# Shaping a minibinder against a phage tail assembly chaperone

A phenylalanine sits between two lysines on the target, a greasy ring in charged surroundings. It belongs to the phage tail assembly chaperone protein (E, or 41 or 14) from Desulfobaculum bizertense, of which this sequence may be a single domain.

Target: MSVEITLSEAVTVKGVVYEALTMREPRVRDSLNADKFKGSDGEKEVRMFASLCEVPPEVFYDMTLPDFKKVQDAFSGFFS

Starting binder, 94 residues: SPVDPALAREQAGKLAEQAKKKGLAPPEDLSIDQLRDVVRDFILENEPDAREAHALAQALAEAGYKASFEEEDDEAYVVLEAPDGQEIWFQAVN

Structure prediction before any mutation:
């Protein structure tokens, strides 16, 4: 199962426009892989989301905070 | 650095087995959406290191796809370019 996230403000990375993301269902392995990344908790979170959505990490760094909250909420929705 | 041809052949064989497990055509005959699913499951199952990920990207390129190997922030990635120009980034397991 996957979840689509529609961005209110599209993000452009290297000329590619991202208007929506599709997050695949996370597994424990995805969290463990993100924990291997050397960075802050925020950087690890971004890396995990980039992996789950299969997009460059820059998409998340250039995202507005309200759109990023949509990504966090989509992720949290898998825990219910 | 150059990809070991034997390692690339090994990754190509494993990729073909992954496609077969999913009941799909050989890797060179897949749509980009099918290939995306095959590569994702391949990486999750085989947990390639950086050397193997580079060889996987080479195997994909030899199968006719726009594939490359990228390193960023000490992480290795296999990158596929979809026909619409969007990039699909698969993180290798370190």
């Amino acid at each position: 199962m996957s979840v689509e996230i529609t961005l209110s403000e599209a993000v452009t990375v290297k000329g590619v426009v991202y208007e929506a993301l599709t997050m695949r269902e996370p597994r424990v392995r995805d969290s463990l892989n993100a924990d291997k990344f050397k960075g802050s908790d925020g950087e690890k979170e971004v890396r995990m989301f980039a992996s789950l959505c299969e997009v460059p990490p820059e998409v998340f760094y250039d995202m507005t905070l309200p759109d990023f909250k949509k990504v966090q909420d989509a992720f949290s929705g898998f825990f219910s | 650095s150059p990809v070991d041809p034997a390692l690339a052949r090994e990754q190509a064989g494993k990729l073909a087995e992954q496609a077969k497990k999913k009941g799909l055509a050989p890797p060179e005959d897949l749509s980009i959406d099918q290939l995306r699913d095959v590569v994702r499951d391949f990486i999750l199952e085989n947990e390639p290191d950086a050397r193997e990920a580079h060889a996987l990207a080479q195997a994909l390129a030899e199968a006719g796809y726009k594939a490359s190997f990228e390193e960023e922030d000490d992480e290795a990635y296999v990158v596929l370019e979809a026909p619409d120009g969007q990039e699909i980034w698969f993180q290798a397991v370190n």

Every structure and every change in binding described here is computed, not measured.

At the outset, the binder's second helix offers R36 and R40 to the target's E54. Its third strand pairs with that glutamate's backbone through W89, while its D73 and E75 rest against the phenylalanine, F37. Each step makes one mutation in the incumbent, the best design so far.

## Step 1: L44I

Binder L44, in the second helix, has no lasting contact with the target. What does moving its branch point do? Predicted binding is essentially unchanged, so the starting design remains the incumbent. Isoleucine leans on the target's R29, and binder Q91 gains a hydrogen bond to the backbone of target R47, apparently to little effect.

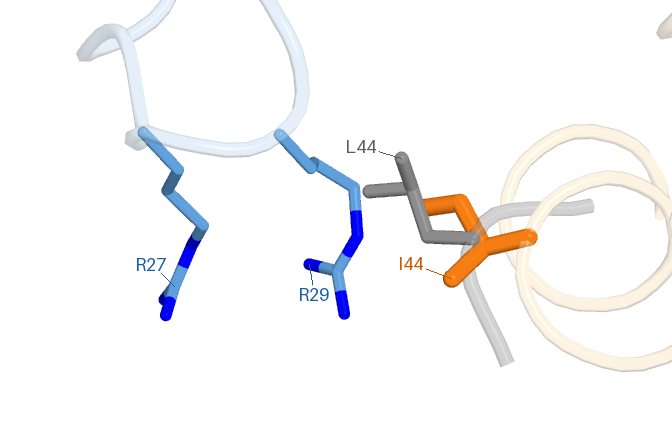
L44I near target R27 and R29, with the old side chain gray, the new one orange and target residues blue. In every panel, a dashed line is a polar contact in that particular model; the discussion ignores those that don't recur across predictions.

## Step 2: E75L

Binder E75, on the second strand, lies against the target's F37. What happens with leucine there? The design is predicted to bind more tightly and becomes the incumbent. L75 touches both F37 and R47 on the target, and a hydrocarbon probably suits the ring better than a carboxylate does. Binder Q91's hydrogen bond appears again, but it brought no clear benefit in step 1.

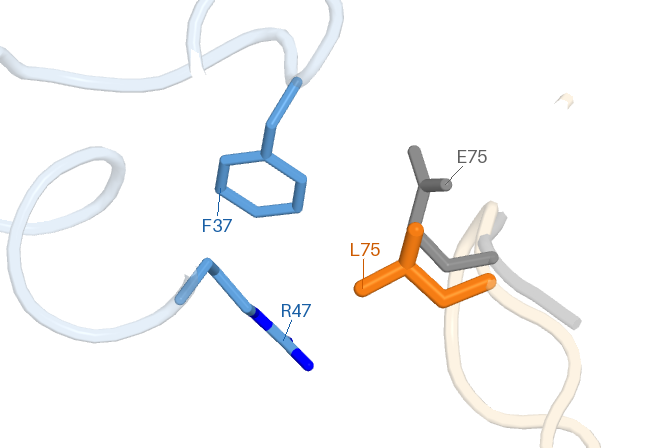
E75L with target F37 and R47.

## Step 3: Q91M

On the third strand, binder Q91 now hydrogen-bonds to the backbone of target R47 and touches S51. How does methionine, which gives up that bond, compare? Much tighter binding is predicted, and Q91M is carried forward.

M91 nestles against the target's N33, R47 and S51, suggesting that filling this space with a flexible, nonpolar chain outweighs the hydrogen bond. The binder's neighboring contacts also rearrange. E72 meets target F37 and forms a salt bridge with R47, which loses its bonds to D73 and Y77, while D74 pairs with target K38.

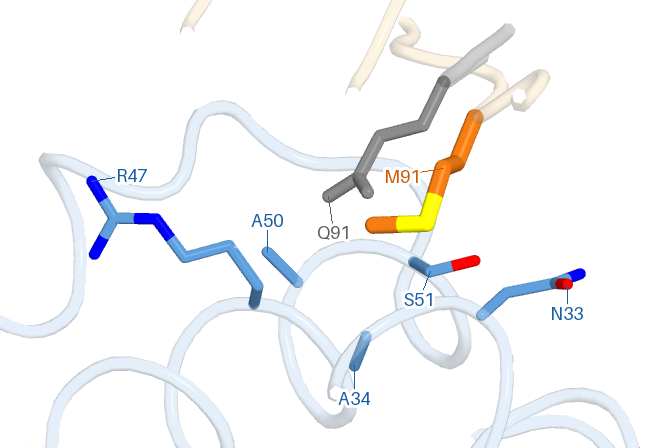
Q91M among target N33, A34, R47, A50 and S51.

## Step 4: D74G

Binder D74 sits in a loop, holding that salt bridge to the target's K38. What if glycine removes the side chain? The resulting design is predicted to bind more tightly and takes over as incumbent. G74 only grazes target K36 and K38, but binder D73 gains a backbone-to-backbone hydrogen bond with K38. Glycine's flexibility may let the loop settle into that pairing.

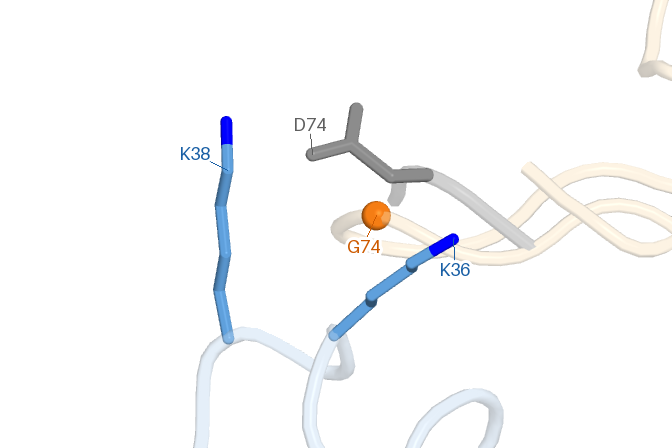
D74G beside target K36 and K38.

## Step 5: Q11M

Binder Q11, in the first helix, makes no steady contact with the target. Does methionine change anything here? Predicted binding stays level, and the incumbent stands. M11 has no steady partner either, so its nonpolar surface presumably has nothing on the target to cover.

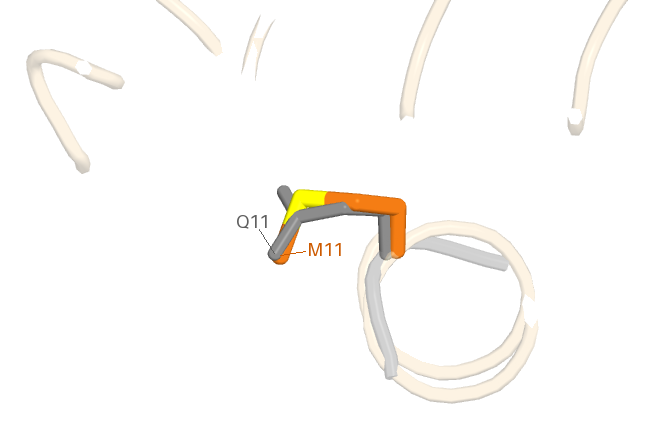
Q11M, with no target residue near enough to draw.

## Step 6: D84S

Binder D84 lies in a loop, also clear of the target. What comes of trading its charge for serine's hydroxyl? The prediction hardly moves, and the mutation is set aside. S84 stays out of contact. A hydrogen bond that binder L44's backbone has been making to target R29 disappears, with no evident cost.

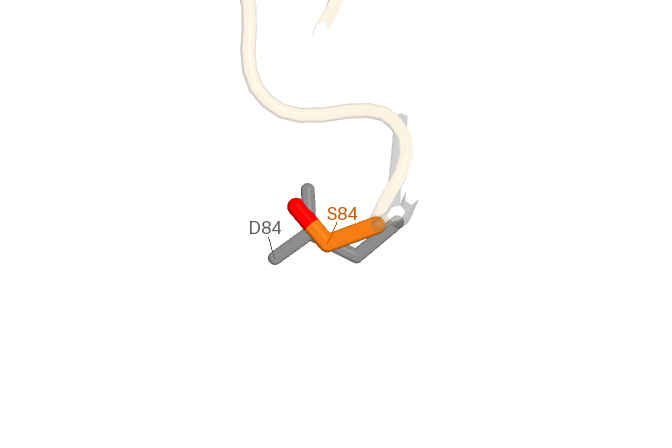
D84S, with no target residue within drawing range.

## Step 7: R36Y

From the second helix, binder R36 forms a salt bridge with the target's E54. How does tyrosine fare in its place? This version is predicted to bind far more weakly and is dropped. Y36 finds no stable contact, perhaps because its rigid ring cannot bring the hydroxyl to the glutamate.

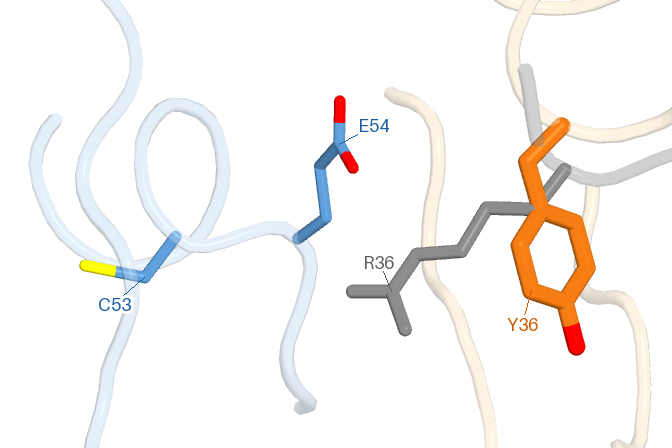
R36Y with target C53 and E54.

## Step 8: V93L

Near the binder's C terminus, V93 just brushes the target's N33 and K36. What does a longer hydrocarbon do? Binding is predicted to be much the same, so valine stays. Leucine does settle against N33, but covering a polar residue there seems to be worth little.

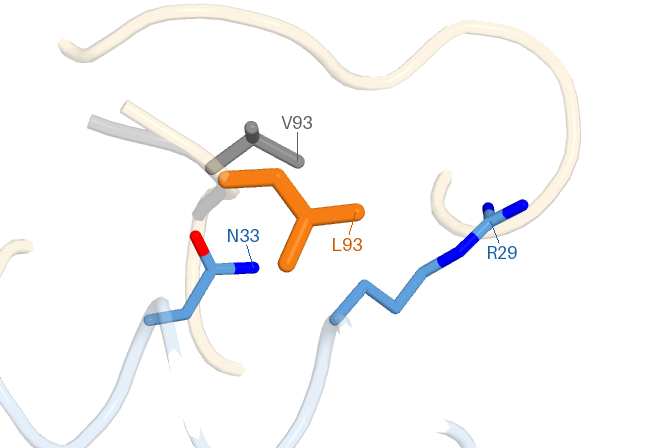
V93L near target R29 and N33.

## Step 9: L75E

Binder L75 now rests on the target's K36, F37 and R47. What if glutamate returns, with M91 and G74 in place? Much weaker binding is predicted, and leucine is retained. E75 scarcely reaches F37. Binder E72 also leaves the ring, and D73 loses its backbone bond to target K38, suggesting that leucine steadies the surrounding contacts too.

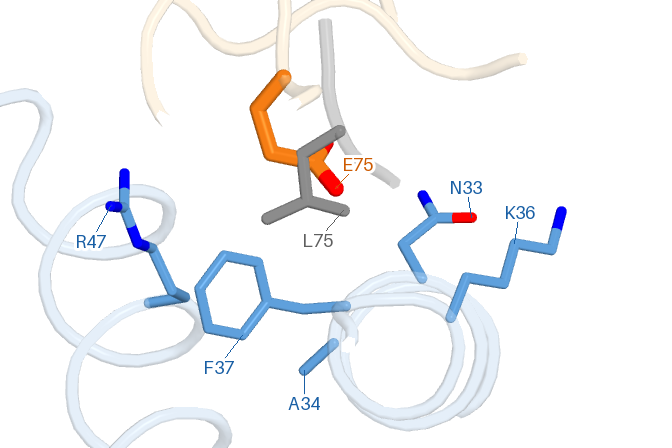
L75E among target N33, A34, K36, F37 and R47.

## Step 10: I88K

Binder I88, on the third strand, makes only glancing contact with the target's E54. How does a positive lysine behave near that acid? The mutant is predicted to bind far more weakly, leaving the incumbent in place. The binder adopts a different pose, with K88 against target V16. Isoleucine may help support the binder's strand, though the contacts alone do not explain the move.

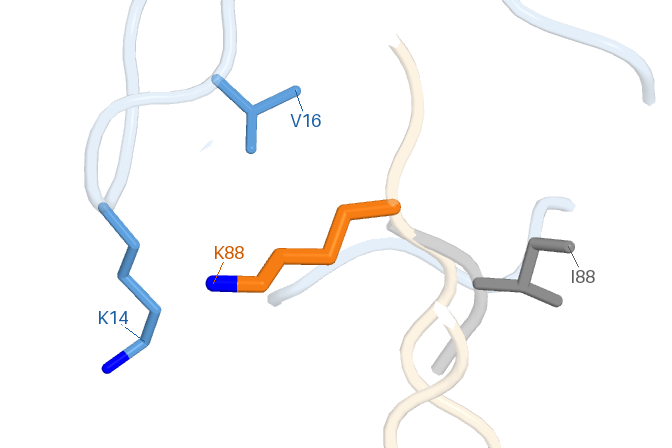
I88K with target K14 and V16, the old binder laid onto the new pose.

## Step 11: E47K

Binder E47, in a loop, forms a salt bridge with the target's R29. What follows from reversing its charge? Predicted binding is about the same, and the incumbent is kept. K47 lies against R29 despite their like charges, so the original bridge probably contributes little.

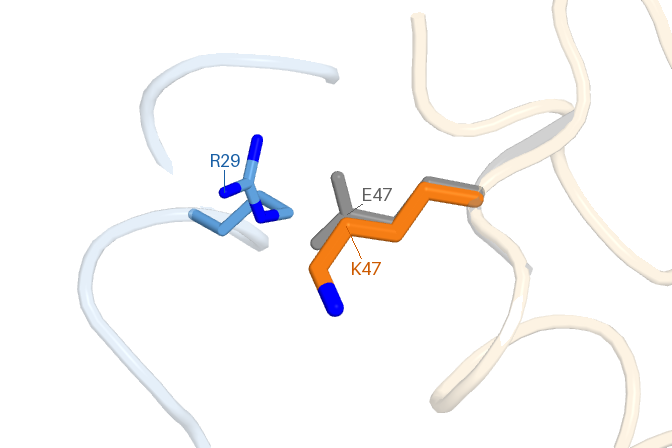
E47K beside target R29.

## Step 12: R36Q

What if binder R36, salt-bridged to the target's E54, becomes a neutral glutamine? No appreciable change in binding is predicted, and arginine stays. Q36 hydrogen-bonds to E54. Taken with the tyrosine result, this suggests that the position needs a polar contact with the glutamate, though not necessarily a charge.

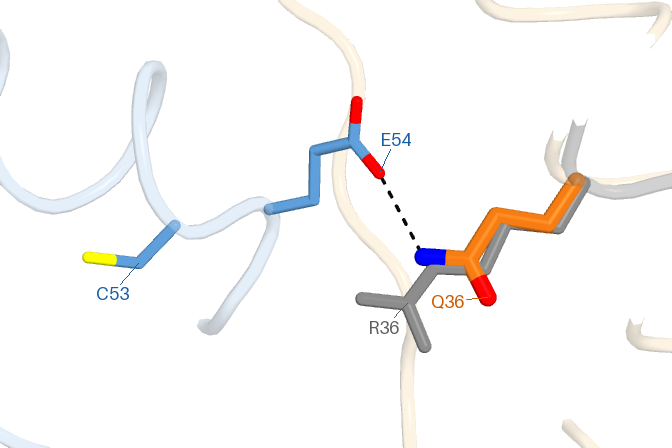
R36Q with target C53 and E54.

## Step 13: R40K

A helical turn along, binder R40 both lies against the target's E54 and forms a salt bridge with it. How does lysine, with the same charge, compare? It is predicted to bind much more weakly and is discarded. K40 still touches E54, but the bridge is gone. Arginine's longer reach and broad guanidinium group probably provide a geometry that lysine cannot.

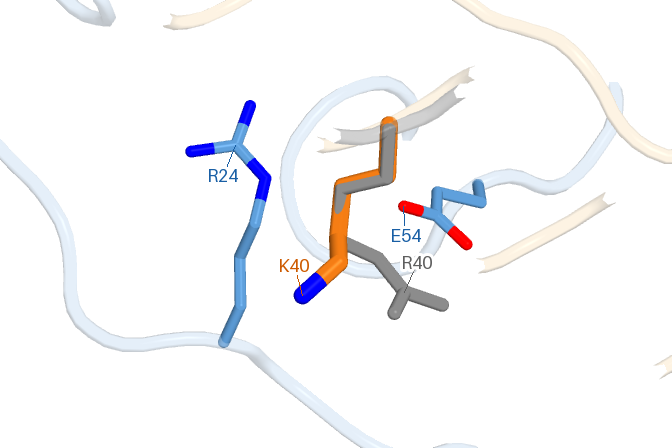
R40K with target R24 and E54.

## Step 14: L75D

What does the short acid aspartate do in place of binder L75, which covers the target's K36, F37 and R47? The design is predicted to bind far more weakly, so L75 remains. D75 touches F37 and even forms a salt bridge with R47, but the pose shifts and binder E72 comes off the ring. Both acids tried here point to a preference for nonpolar packing.

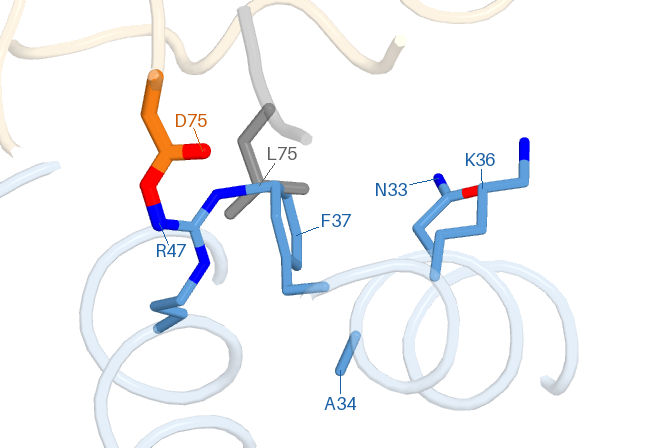
L75D among target N33, A34, K36, F37 and R47.

## Step 15: E47Q

And if binder E47, paired with the target's R29, becomes its uncharged counterpart? Predicted binding holds steady, and the incumbent is unchanged. Q47 rests on R29 without a salt bridge. With negative, positive and neutral side chains faring alike, charge seems unimportant here.

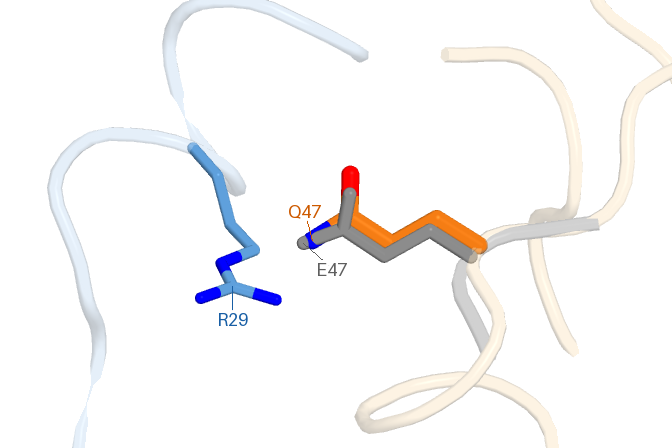
E47Q beside target R29.

## Step 16: R40D

What happens when aspartate replaces binder R40 in its close, salt-bridged contact with the target's E54? Far weaker binding is predicted, and the mutation is not kept. D40 puts one negative charge near another, probably adding repulsion to the loss of the bridge. Binder R36 makes extra contacts with target C53 and E54, evidently without compensating.

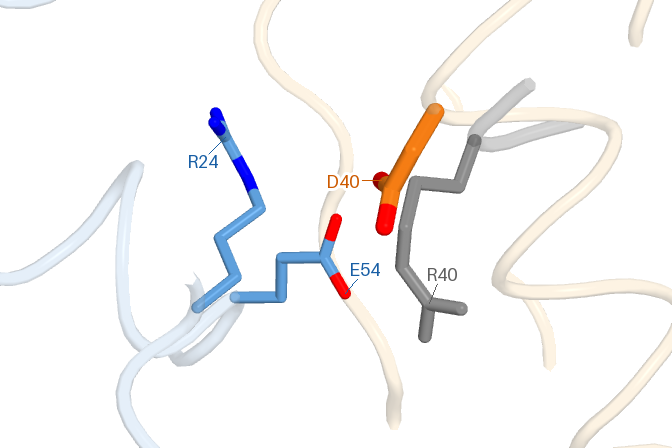
R40D with target R24 and E54.

## Step 17: R40G

What if binder R40, with its hold on the target's E54, is cut back to glycine? This design is predicted to bind much more weakly, so arginine stays. G40 has no steady contact, and across the interface binder M91 slips off target A34. Glycine may also loosen the helix, but the missing salt bridge is what all three replacements share, making it the likeliest cause.

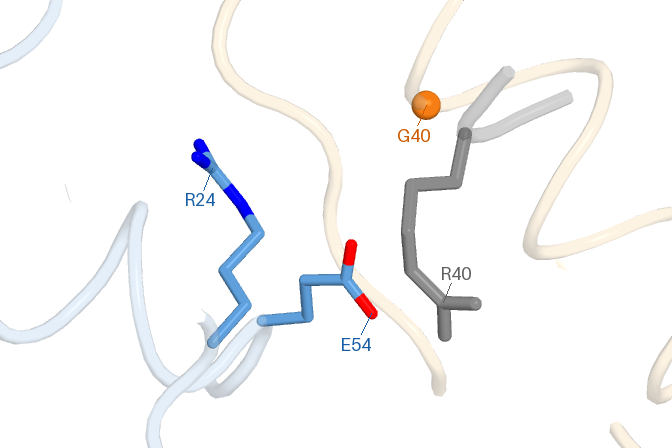
R40G with target R24 and E54.

## The resulting design

The best design carries E75L, Q91M and D74G. It is predicted to bind far more tightly than the starting binder, and its interface is modelled with confidence.

Final binder: SPVDPALAREQAGKLAEQAKKKGLAPPEDLSIDQLRDVVRDFILENEPDAREAHALAQALAEAGYKASFEEEDGLAYVVLEAPDGQEIWFMAVN

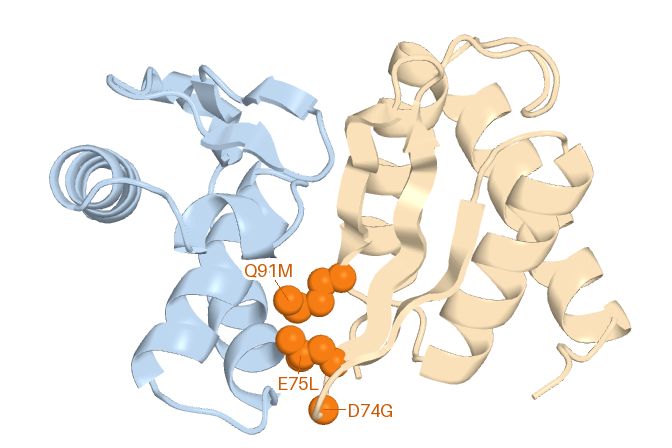
The final complex, with the target pale blue, the binder pale orange and side chains that differ from the start as orange spheres.

## What this target wants

Around the target's F37 and R47, the predictions favor nonpolar packing: leucine at binder position 75, and methionine at 91, reaching N33, A34, R47 and S51. They also favor glycine at 74, where the binder's loop meets the backbone of target K38.

At the target's E54, they favor arginine specifically at binder position 40, and a flexible hydrogen-bond donor, arginine or glutamine, at 36. Binder W89 pairs with E54's backbone and covers target V55, P56 and P57, although no mutation tests its contribution.

The predictions argue against acids at binder position 75, tyrosine at 36, lysine at 88, and lysine, aspartate or glycine at 40. Positions 11, 44, 47, 84 and 93 tolerate the changes tried. On this target, a salt bridge can be essential or dispensable in the models, so each needs judging in its own surroundings.